# Shaping a minibinder against a cofactor biosynthesis domain

The target is a bacterial dinitrogenase iron-molybdenum cofactor biosynthesis domain-containing protein: MKIAVTSQNRRNITEHAGKCRKFWIYDIEQNRISGRTLLELPIEQSFHQSPPQQAHPLDTVQVLIAGSMGPGLQQRLAAKGIIALVTAETDPDQAVAAYLQGTLSPRGVACTHDHGHDDAHPHAHDH

The starting design is a 65-residue minibinder: SLSRRLEERAWDFIVENFDLMRREYRRDGTGEGVFRILLRNFRVPERDLREMVRMFMRMYRSYDD

The predicted pose of the binder on its target:
């Protein structure tokens, strides 16, 4: 199993996953971290810059963890069977460990910082 | 235009600081706050700083999650 975590500075989990081009890729064996590798993409291969119908280097991961993520990217990842998780945790190692222990709750996956503090527009119609 | 290495450094910085830079732009409406953030963090000619402001503006204007 592979888990990707957005990390533009290689130290902290990054917000705005669609703009990110640097990811820690965690290899998981027997529910344990067996290693991690930095994946650095060209700017043109960030999710924002790449067409959703085109093969993407992250298509092989099972989980993507970020500090924030918009509904468009969440839908794109769901269409590929990738679990999208948003966390307040800033340490990539801690976020992955918490996910494996079942203590990393998905929260606000439909809500972004760009929409303020509402829950993805509480109205019944589309945003 | 920016060298490739400087373009990547600028992209990474803007993404890491996007919420701060967006708030500054929304506050002043001119991009002066964004420029001053870049000026403090990059020791490069003003032409390159102006290119980085344009890079931020392209990210700000595009619908991007």
């Amino acid at each position: 199993m592979k888990i990707a975590v957005t990390s533009q500075n290689r130290r902290n989990i990054t917000e705005h996953a669609g703009k990110c081009r640097k990811f820690w890729i965690y290899d998981i064996e027997q529910n344990r971290i067996s290693g991690r590798t930095l994946l650095e993409l060209p700017i043109e291969q960030s999710f924002h810059q790449s067409p959703p119908q085109q093969a993407h280097p992250l298509d092989t991961v099972q989980v993507l963890i970020a500090g924030s993520m918009g509904p468009g990217l969440q839908q794109r990842l769901a269409a590929k069977g990738i679990i999208a998780l948003v966390t307040a945790e800033t340490d990539p190692d801690q976020a992955v460990a918490a996910y494996l222990q079942g203590t990393l709750s998905p929260r606000g996956v439909a809500c972004t910082h760009d929409h303020g503090h509402d829950d993805a527009h509480p109205h019944a119609h589309d945003h | 235009s920016l060298s490739r290495r400087l373009e990547e450094r600028a992209w990474d910085f803007i993404v890491e600081n996007f919420d701060l830079m967006r708030r500054e732009y929304r506050r002043d409406g001119t991009g002066e706050g964004v420029f001053r953030i870049l000026l403090r963090n990059f020791r490069v000619p003003e032409r390159d700083l102006r290119e980085m402001v344009r890079m931020f503006m392209r990210m700000y204007r595009s619908y991007d999650d």

The binder's first helix lies across target Gln8, Asn9, His16, Lys19, Arg21, Lys22 and Ile43, a mix of polar, basic and hydrophobic side chains. Its third helix and tail reach target Lys19, His48 and Gly70. All structures and binding outcomes here come from computation, and none has been tested by experiment.

Each mutant is built on the best design so far and compared with it. Changes are always in the binder, and target residues are identified as such.

## The first helix and the tail

The first mutant combines Val15→Arg, Phe18→Ile and Ser62→Ala, and is a much poorer predicted binder. No reliable bound arrangement emerges. In the starting design, Val15 rests against target Gln8 and Lys19, Phe18 against target His16 and Lys19, and Ser62 only grazes target His48. A long, positive arginine beside the target's lysine is a plausible liability, though the other changes may contribute.

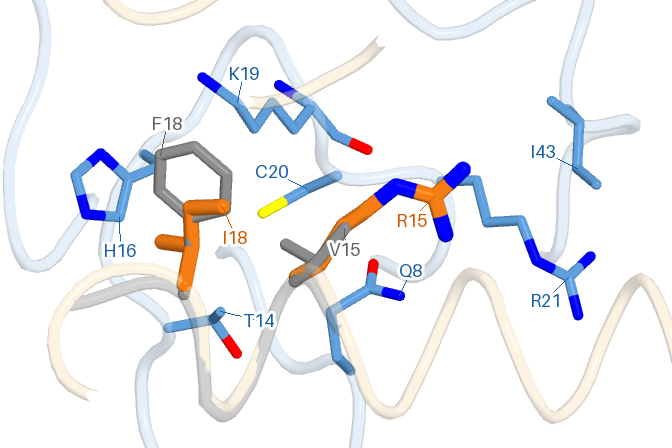
Val15→Arg and Phe18→Ile are overlaid on the earlier pose near target Gln8, His16 and Lys19, with old side chains gray, new ones orange and target residues blue. Dashes in these pictures mark polar contacts in a single prediction; the text counts only contacts that most of the models share.

Asp19→Gly with Asp64→Asn gives a poorer predicted binder. Asp19 hydrogen-bonds to target His16, which glycine hardly reaches. In the tail, Asp64 forms a salt bridge with target Lys19 and a hydrogen bond with target His48, whereas neutral asparagine holds no lasting contact. Either loss could explain the decline.

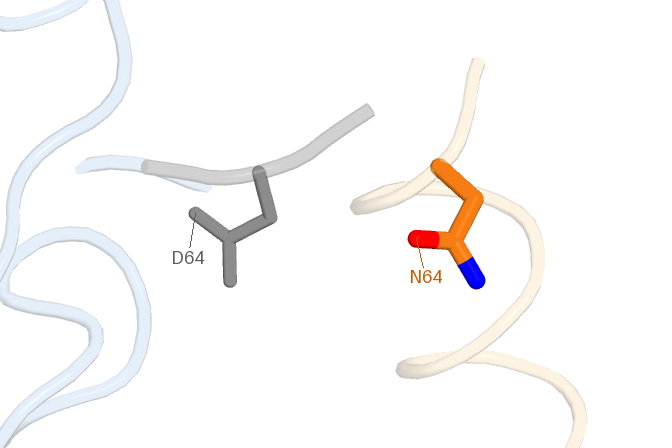
Asp64→Asn is shown with the old binder overlaid on the new pose and no target residue near enough to draw.

Changing Glu8→Lys, Met59→Glu and Asp64→His produces a much poorer predicted binder, with no dependable pose. The changes remove the partners in the salt bridges from Glu8 to target Arg21 and from Asp64 to target Lys19. They also put a charge where Met59, in the third helix, lies against that lysine.

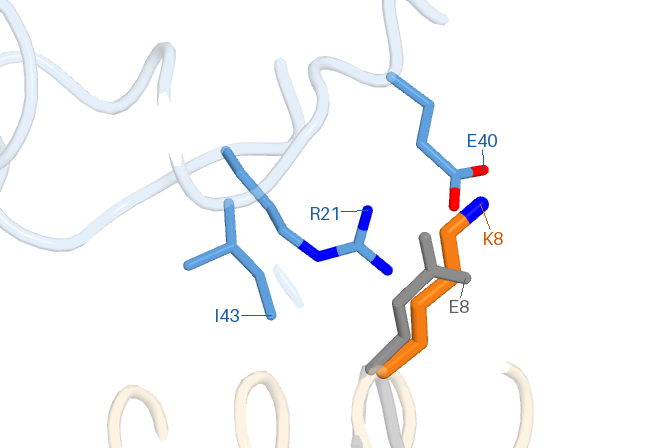
Glu8→Lys is overlaid on the earlier pose beside target Arg21, Glu40 and Ile43.

The mutant with Trp11→Tyr, Ser62→Val and Asp65→Gly is a better predicted binder and becomes the best design so far. Tyrosine keeps tryptophan's hydrogen bond to the backbone of target Lys19 and its packing on target Arg21 and Ile43, while trading contact with target Gln49 for packing on Lys19. Val62 settles against target His48, which serine only brushed. Gly65 loses the backbone hydrogen bond to target Gly70, so the new packing may outweigh that loss.

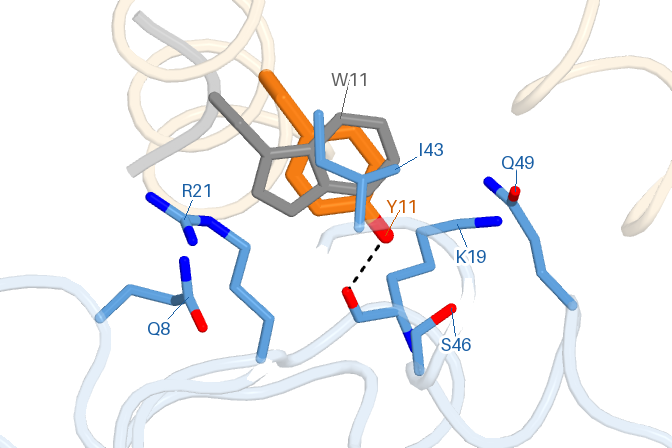
Trp11→Tyr is shown among target Lys19, Arg21, Ile43 and Gln49.

## The polar face of the first helix

Asp12→Gly, Phe18→Thr and Arg23→Glu together make a much poorer predicted binder, for which no convincing complex is found. Asp12 hydrogen-bonds to target Gln8 and forms salt bridges with target Arg21 and Lys22. Glycine can do none of this and tends to destabilize helices. The ring of Phe18 also goes, while Arg23 has no regular target contact to lose.

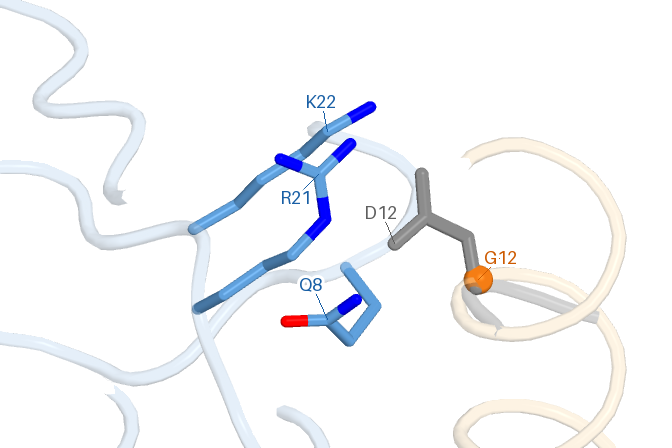
Asp12→Gly is overlaid on the earlier pose near target Gln8, Arg21 and Lys22.

Two charge reversals, Glu7→Arg and Asp19→Lys, also yield a much poorer predicted binder. Arg7 still lies against target Ile43 and gains a salt bridge with target Glu44, but the pose shifts and binder Arg4 loses its own bridge to that residue. Lys19 of the binder gives up aspartate's hydrogen bond to target His16. The new salt bridge thus replaces an existing one rather than adding to it.

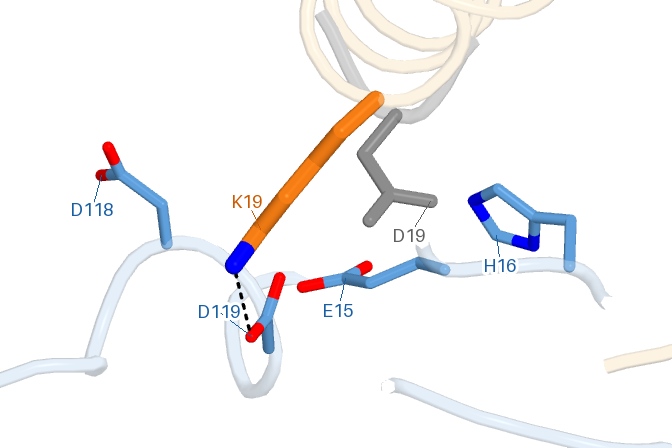
Asp19→Lys is shown with target Glu15, His16, Asp118 and Asp119.

With Glu16→Asp, Phe18→Trp and Met59→Trp, the mutant is a much poorer predicted binder and has no trustworthy pose. Shortening Glu16 may put its hydrogen bond to target Asn9 out of reach. Phe18 and Met59 both lie against target Lys19, so bulky tryptophans could disturb the fit there.

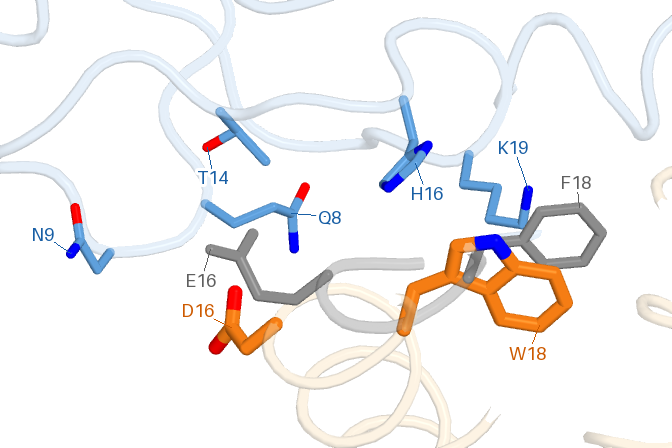
Phe18→Trp and Glu16→Asp are shown near target Asn9, His16 and Lys19.

A better predicted binder results from Glu16→Leu and Arg27→Gln, and both are carried forward. Leucine gives up the hydrogen bond to target Asn9 but packs against both that residue and target Gln8. Polar side chains have carbon-rich stretches that a hydrophobic neighbor can cover, which may be the benefit here. Gln27 merely loses arginine's faint contact with target His123, although its contribution cannot be separated.

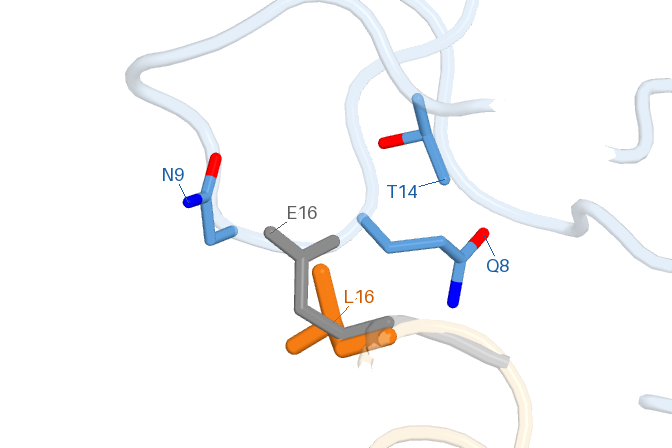
Glu16→Leu is shown beside target Gln8, Asn9 and Thr14.

The combination of Glu8→Asp, Asp12→His and Met59→His is a much poorer predicted binder, lacking any well-defined pose. Asp8 keeps the charge but shortens a side chain that rests on target Arg21. His12 removes the negative charge paired with target Arg21 and Lys22, and His59 replaces flexible methionine beside target Lys19. Losing the Asp12 salt bridges is a likely cause, but is not tested alone.

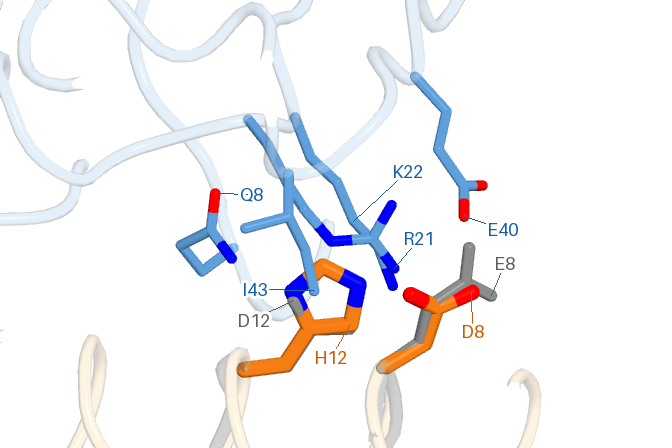
Asp12→His and Glu8→Asp are overlaid on the earlier pose near target Gln8, Arg21, Lys22 and Glu40.

## Around target His16, Lys19 and His48

Phe18→His with Arg22→Gly is a poorer predicted binder. Histidine still packs on target His16 and Lys19, and Gly22 loses only a glancing contact with target His16, so the contacts explain little. A more polar ring may bury less favorably, or glycine may loosen the helix.

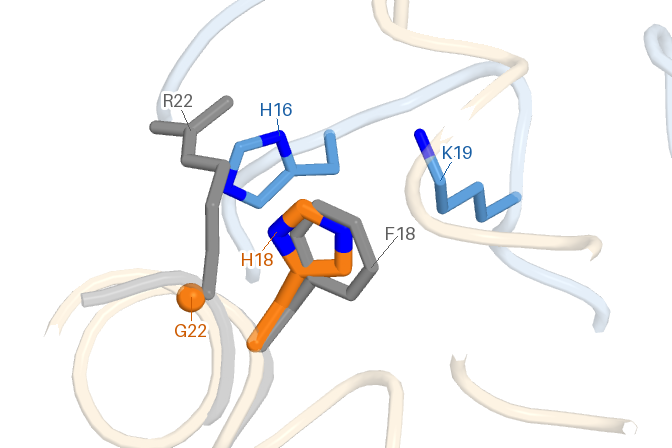
Phe18→His and Arg22→Gly are shown with target His16 and Lys19.

In the tail, Tyr63→Gly and Gly65→Asp give a better predicted binder, which becomes the best design so far. Tyr63 makes no persistent target contact, but the backbone of Gly63 hydrogen-bonds to target Lys19. Glycine's flexibility may let the tail turn toward this partner. The restored Asp65 now rests against target His48, whereas Gly65 only skims target Met69, Gly70 and Leu73.

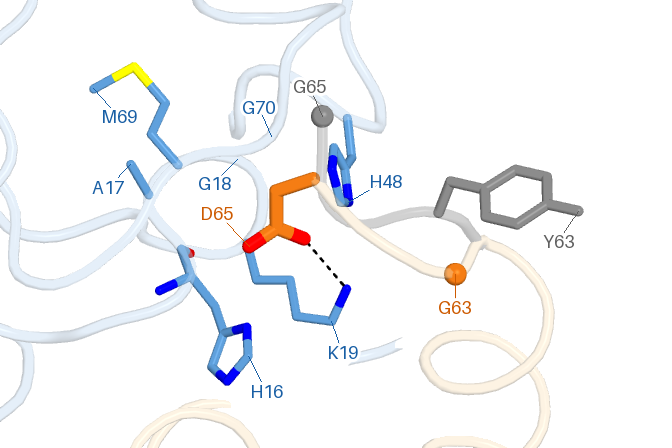
Gly65→Asp and Tyr63→Gly are shown near target Lys19, His48, Met69 and Gly70, with the old binder overlaid on the new pose.

Introducing Tyr11→Met and Val15→Tyr leaves a much poorer predicted binder with no credible docked position. Methionine has neither tyrosine's ring nor its hydroxyl for bonding to the backbone of target Lys19. One helical turn away, a large ring replaces the compact valine against target Gln8 and Lys19, and may not fit.

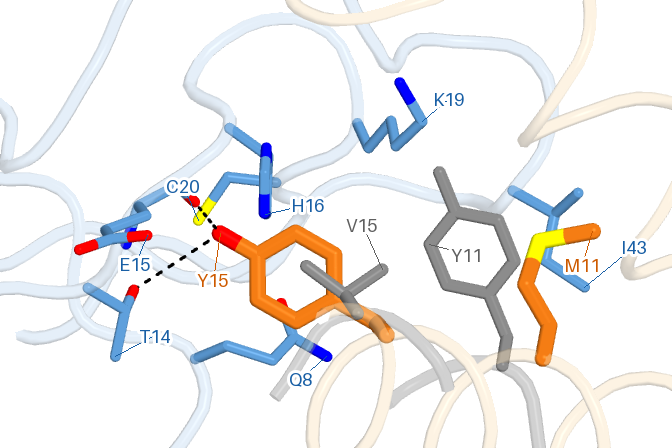
Val15→Tyr and Tyr11→Met are shown near target Gln8, His16, Lys19 and Ile43.

The mutant carrying Glu7→Leu, Arg23→Asn and Met59→Glu is a much poorer predicted binder. Leu7 preserves packing on target Ile43 and removes a like charge near target Glu44, while position 23 stays out of contact. The clearest loss is at position 59, where glutamate leaves target Lys19 and only brushes target Gln49. Despite its opposite charge, it forms no salt bridge with the lysine, suggesting that this position suits nonpolar packing.

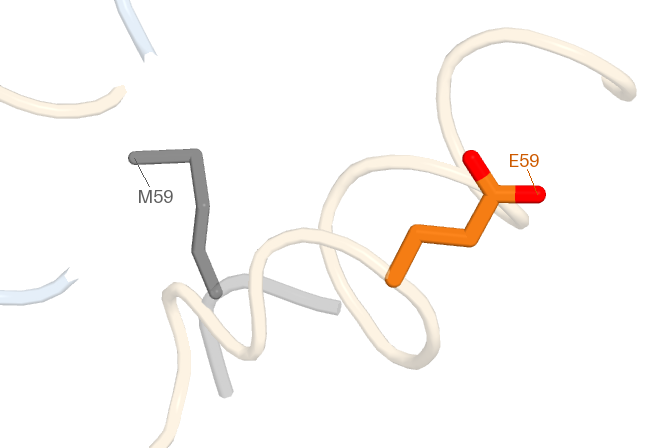
Met59→Glu is shown with the old binder overlaid on the new pose and no target residue within drawing range.

Leu16→Asp, Phe18→Trp and Met59→Trp add up to a much poorer predicted binder. Asp16 makes only faint contact with the target Gln8 and Asn9 that leucine covers. Trp18 retains phenylalanine's partners, but Trp59 leaves target Lys19 for target His48 and Gln49, and binder Val62 loses its packing on His48. The larger side chain at 59 may displace its neighbor.

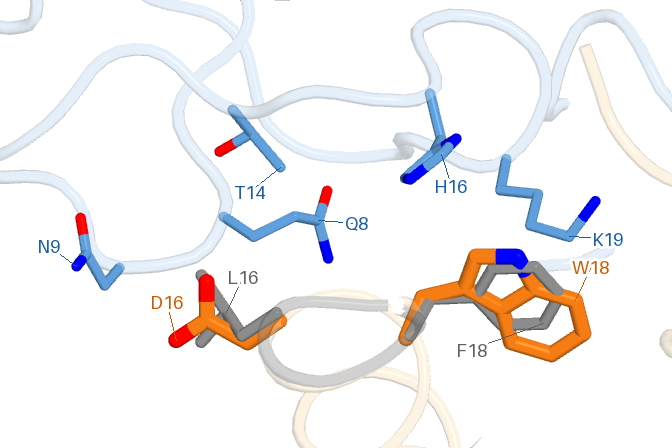
Leu16→Asp and Phe18→Trp are shown with target Gln8, Asn9, His16 and Lys19.

## Both flanks of the site

Leu16→Tyr, Met59→Tyr and Asp65→Leu make a poorer predicted binder, despite new contacts. Tyr16 hydrogen-bonds to target Asn9 and Asn12, and Tyr59 packs on target His48 and hydrogen-bonds to target Gln49. Leu65 nestles among target Phe47, His48, Gly72 and Leu73, with a backbone hydrogen bond to target Gly70. Binder Asp64 also regains its salt bridge with target Lys19. Packing is lost from position 16 to target Gln8 and from 59 to target Lys19, but the contacts do not clearly account for the result.

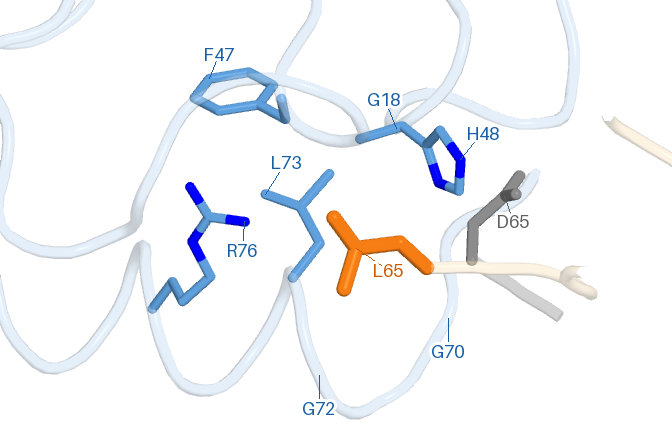
Asp65→Leu is shown among target Phe47, His48, Gly70, Gly72 and Leu73.

A much poorer predicted binder follows from Tyr11→Met and Val62→Ala. Met11 touches target Ile43 but loses the packing on target Lys19 and Arg21, along with the hydrogen bond to the Lys19 backbone. Ala62 still meets target His48. Position 11 is therefore the likelier cause, consistent with the earlier mutant containing Met11.

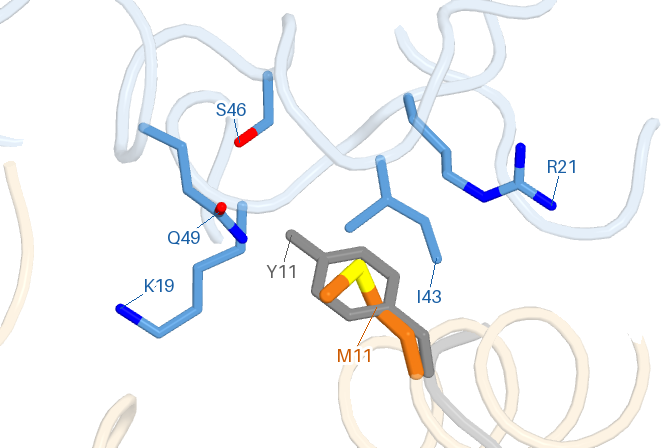
Tyr11→Met is shown with target Lys19, Arg21, Ile43 and Gln49.

Glu8→Gln, Arg26→Ser and Asp65→Glu look mild, yet the mutant is a much poorer predicted binder and finds no reliable pose. Gln8 of the binder removes a negative charge beside target Arg21, Glu65 lengthens the side chain against target His48, and Arg26 has no stable target contact. Lost attraction to the arginine is one possibility, but the earlier contacts cannot settle the cause.

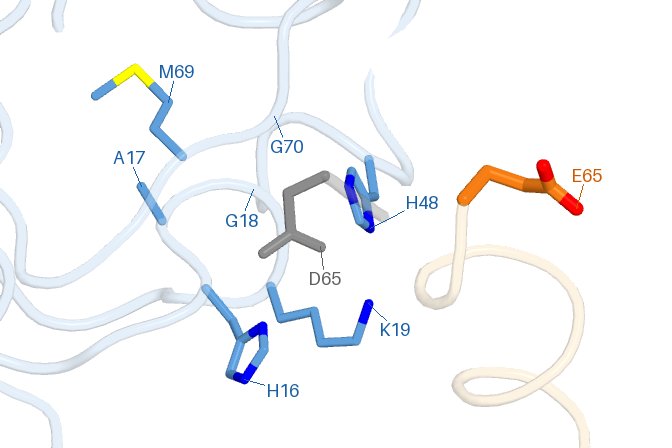
Asp65→Glu is overlaid on the earlier pose near target Lys19, His48 and Gly70.

Pairing Phe18→Thr with Arg22→His gives a poorer predicted binder. Threonine keeps contact with target His16 but no longer packs on target Lys19, which His22 only grazes. Binder Asp64 recovers its salt bridge to that lysine, apparently without making up for the missing ring.

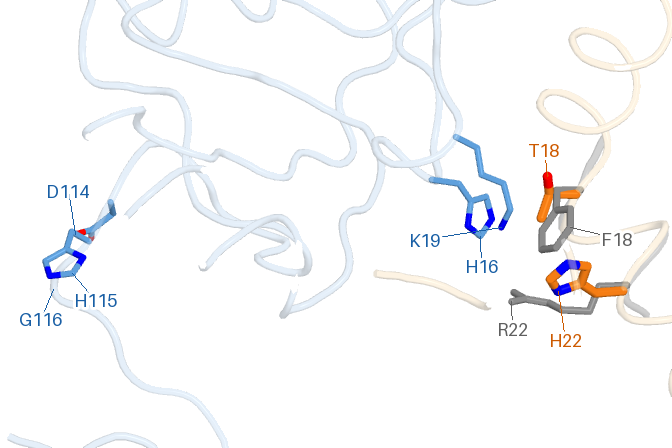
Phe18→Thr and Arg22→His are shown near target His16, Lys19 and His115.

## What the target asks of a binder

The best design overall has this sequence: SLSRRLEERAYDFIVLNFDLMRREYRQDGTGEGVFRILLRNFRVPERDLREMVRMFMRMYRVGDD

It differs from the start by Trp11→Tyr, Glu16→Leu, Arg27→Gln, Ser62→Val and Tyr63→Gly. It is a much better predicted binder, with a confidently modelled interface.

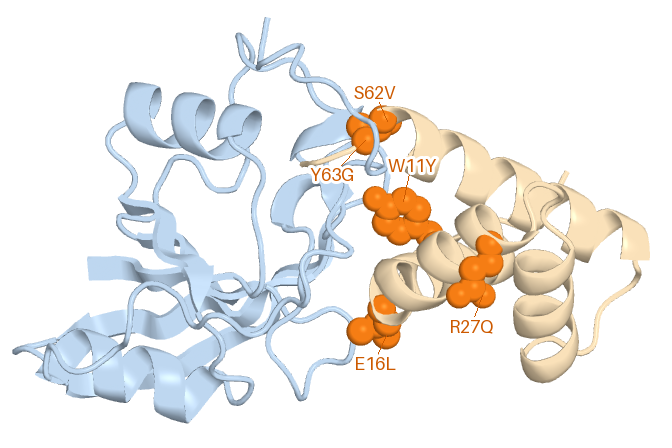
The whole complex is shown with the target pale blue, the binder pale orange and side chains that differ from the start as orange spheres.

Because every mutant combines changes, preferences at single positions are inferences. The predictions favor surrounding target Lys19 with uncharged side chains: an aromatic hydrogen-bond donor at binder position 11, compact valine at 15, phenylalanine at 18 and flexible methionine at 59. Glycine at 63 adds a backbone hydrogen bond to the same lysine.

Beside this core, they favor acidic Glu8 and Asp12 facing the target's basic Arg21 and Lys22, and Asp19 bonding to target His16. Leu16 covers target Gln8 and Asn9, Val62 and Asp65 rest against target His48, and Arg4 pairs with target Glu44.

The changes to avoid are those found in the poorer predicted binders: losing the ring at 11, enlarging 15, replacing Phe18 or Met59, and altering the acids at 8, 12 and 19. Extra contacts at the edges do not ensure better predicted binding, so the predictions favor adding them only while keeping the packing around target Lys19.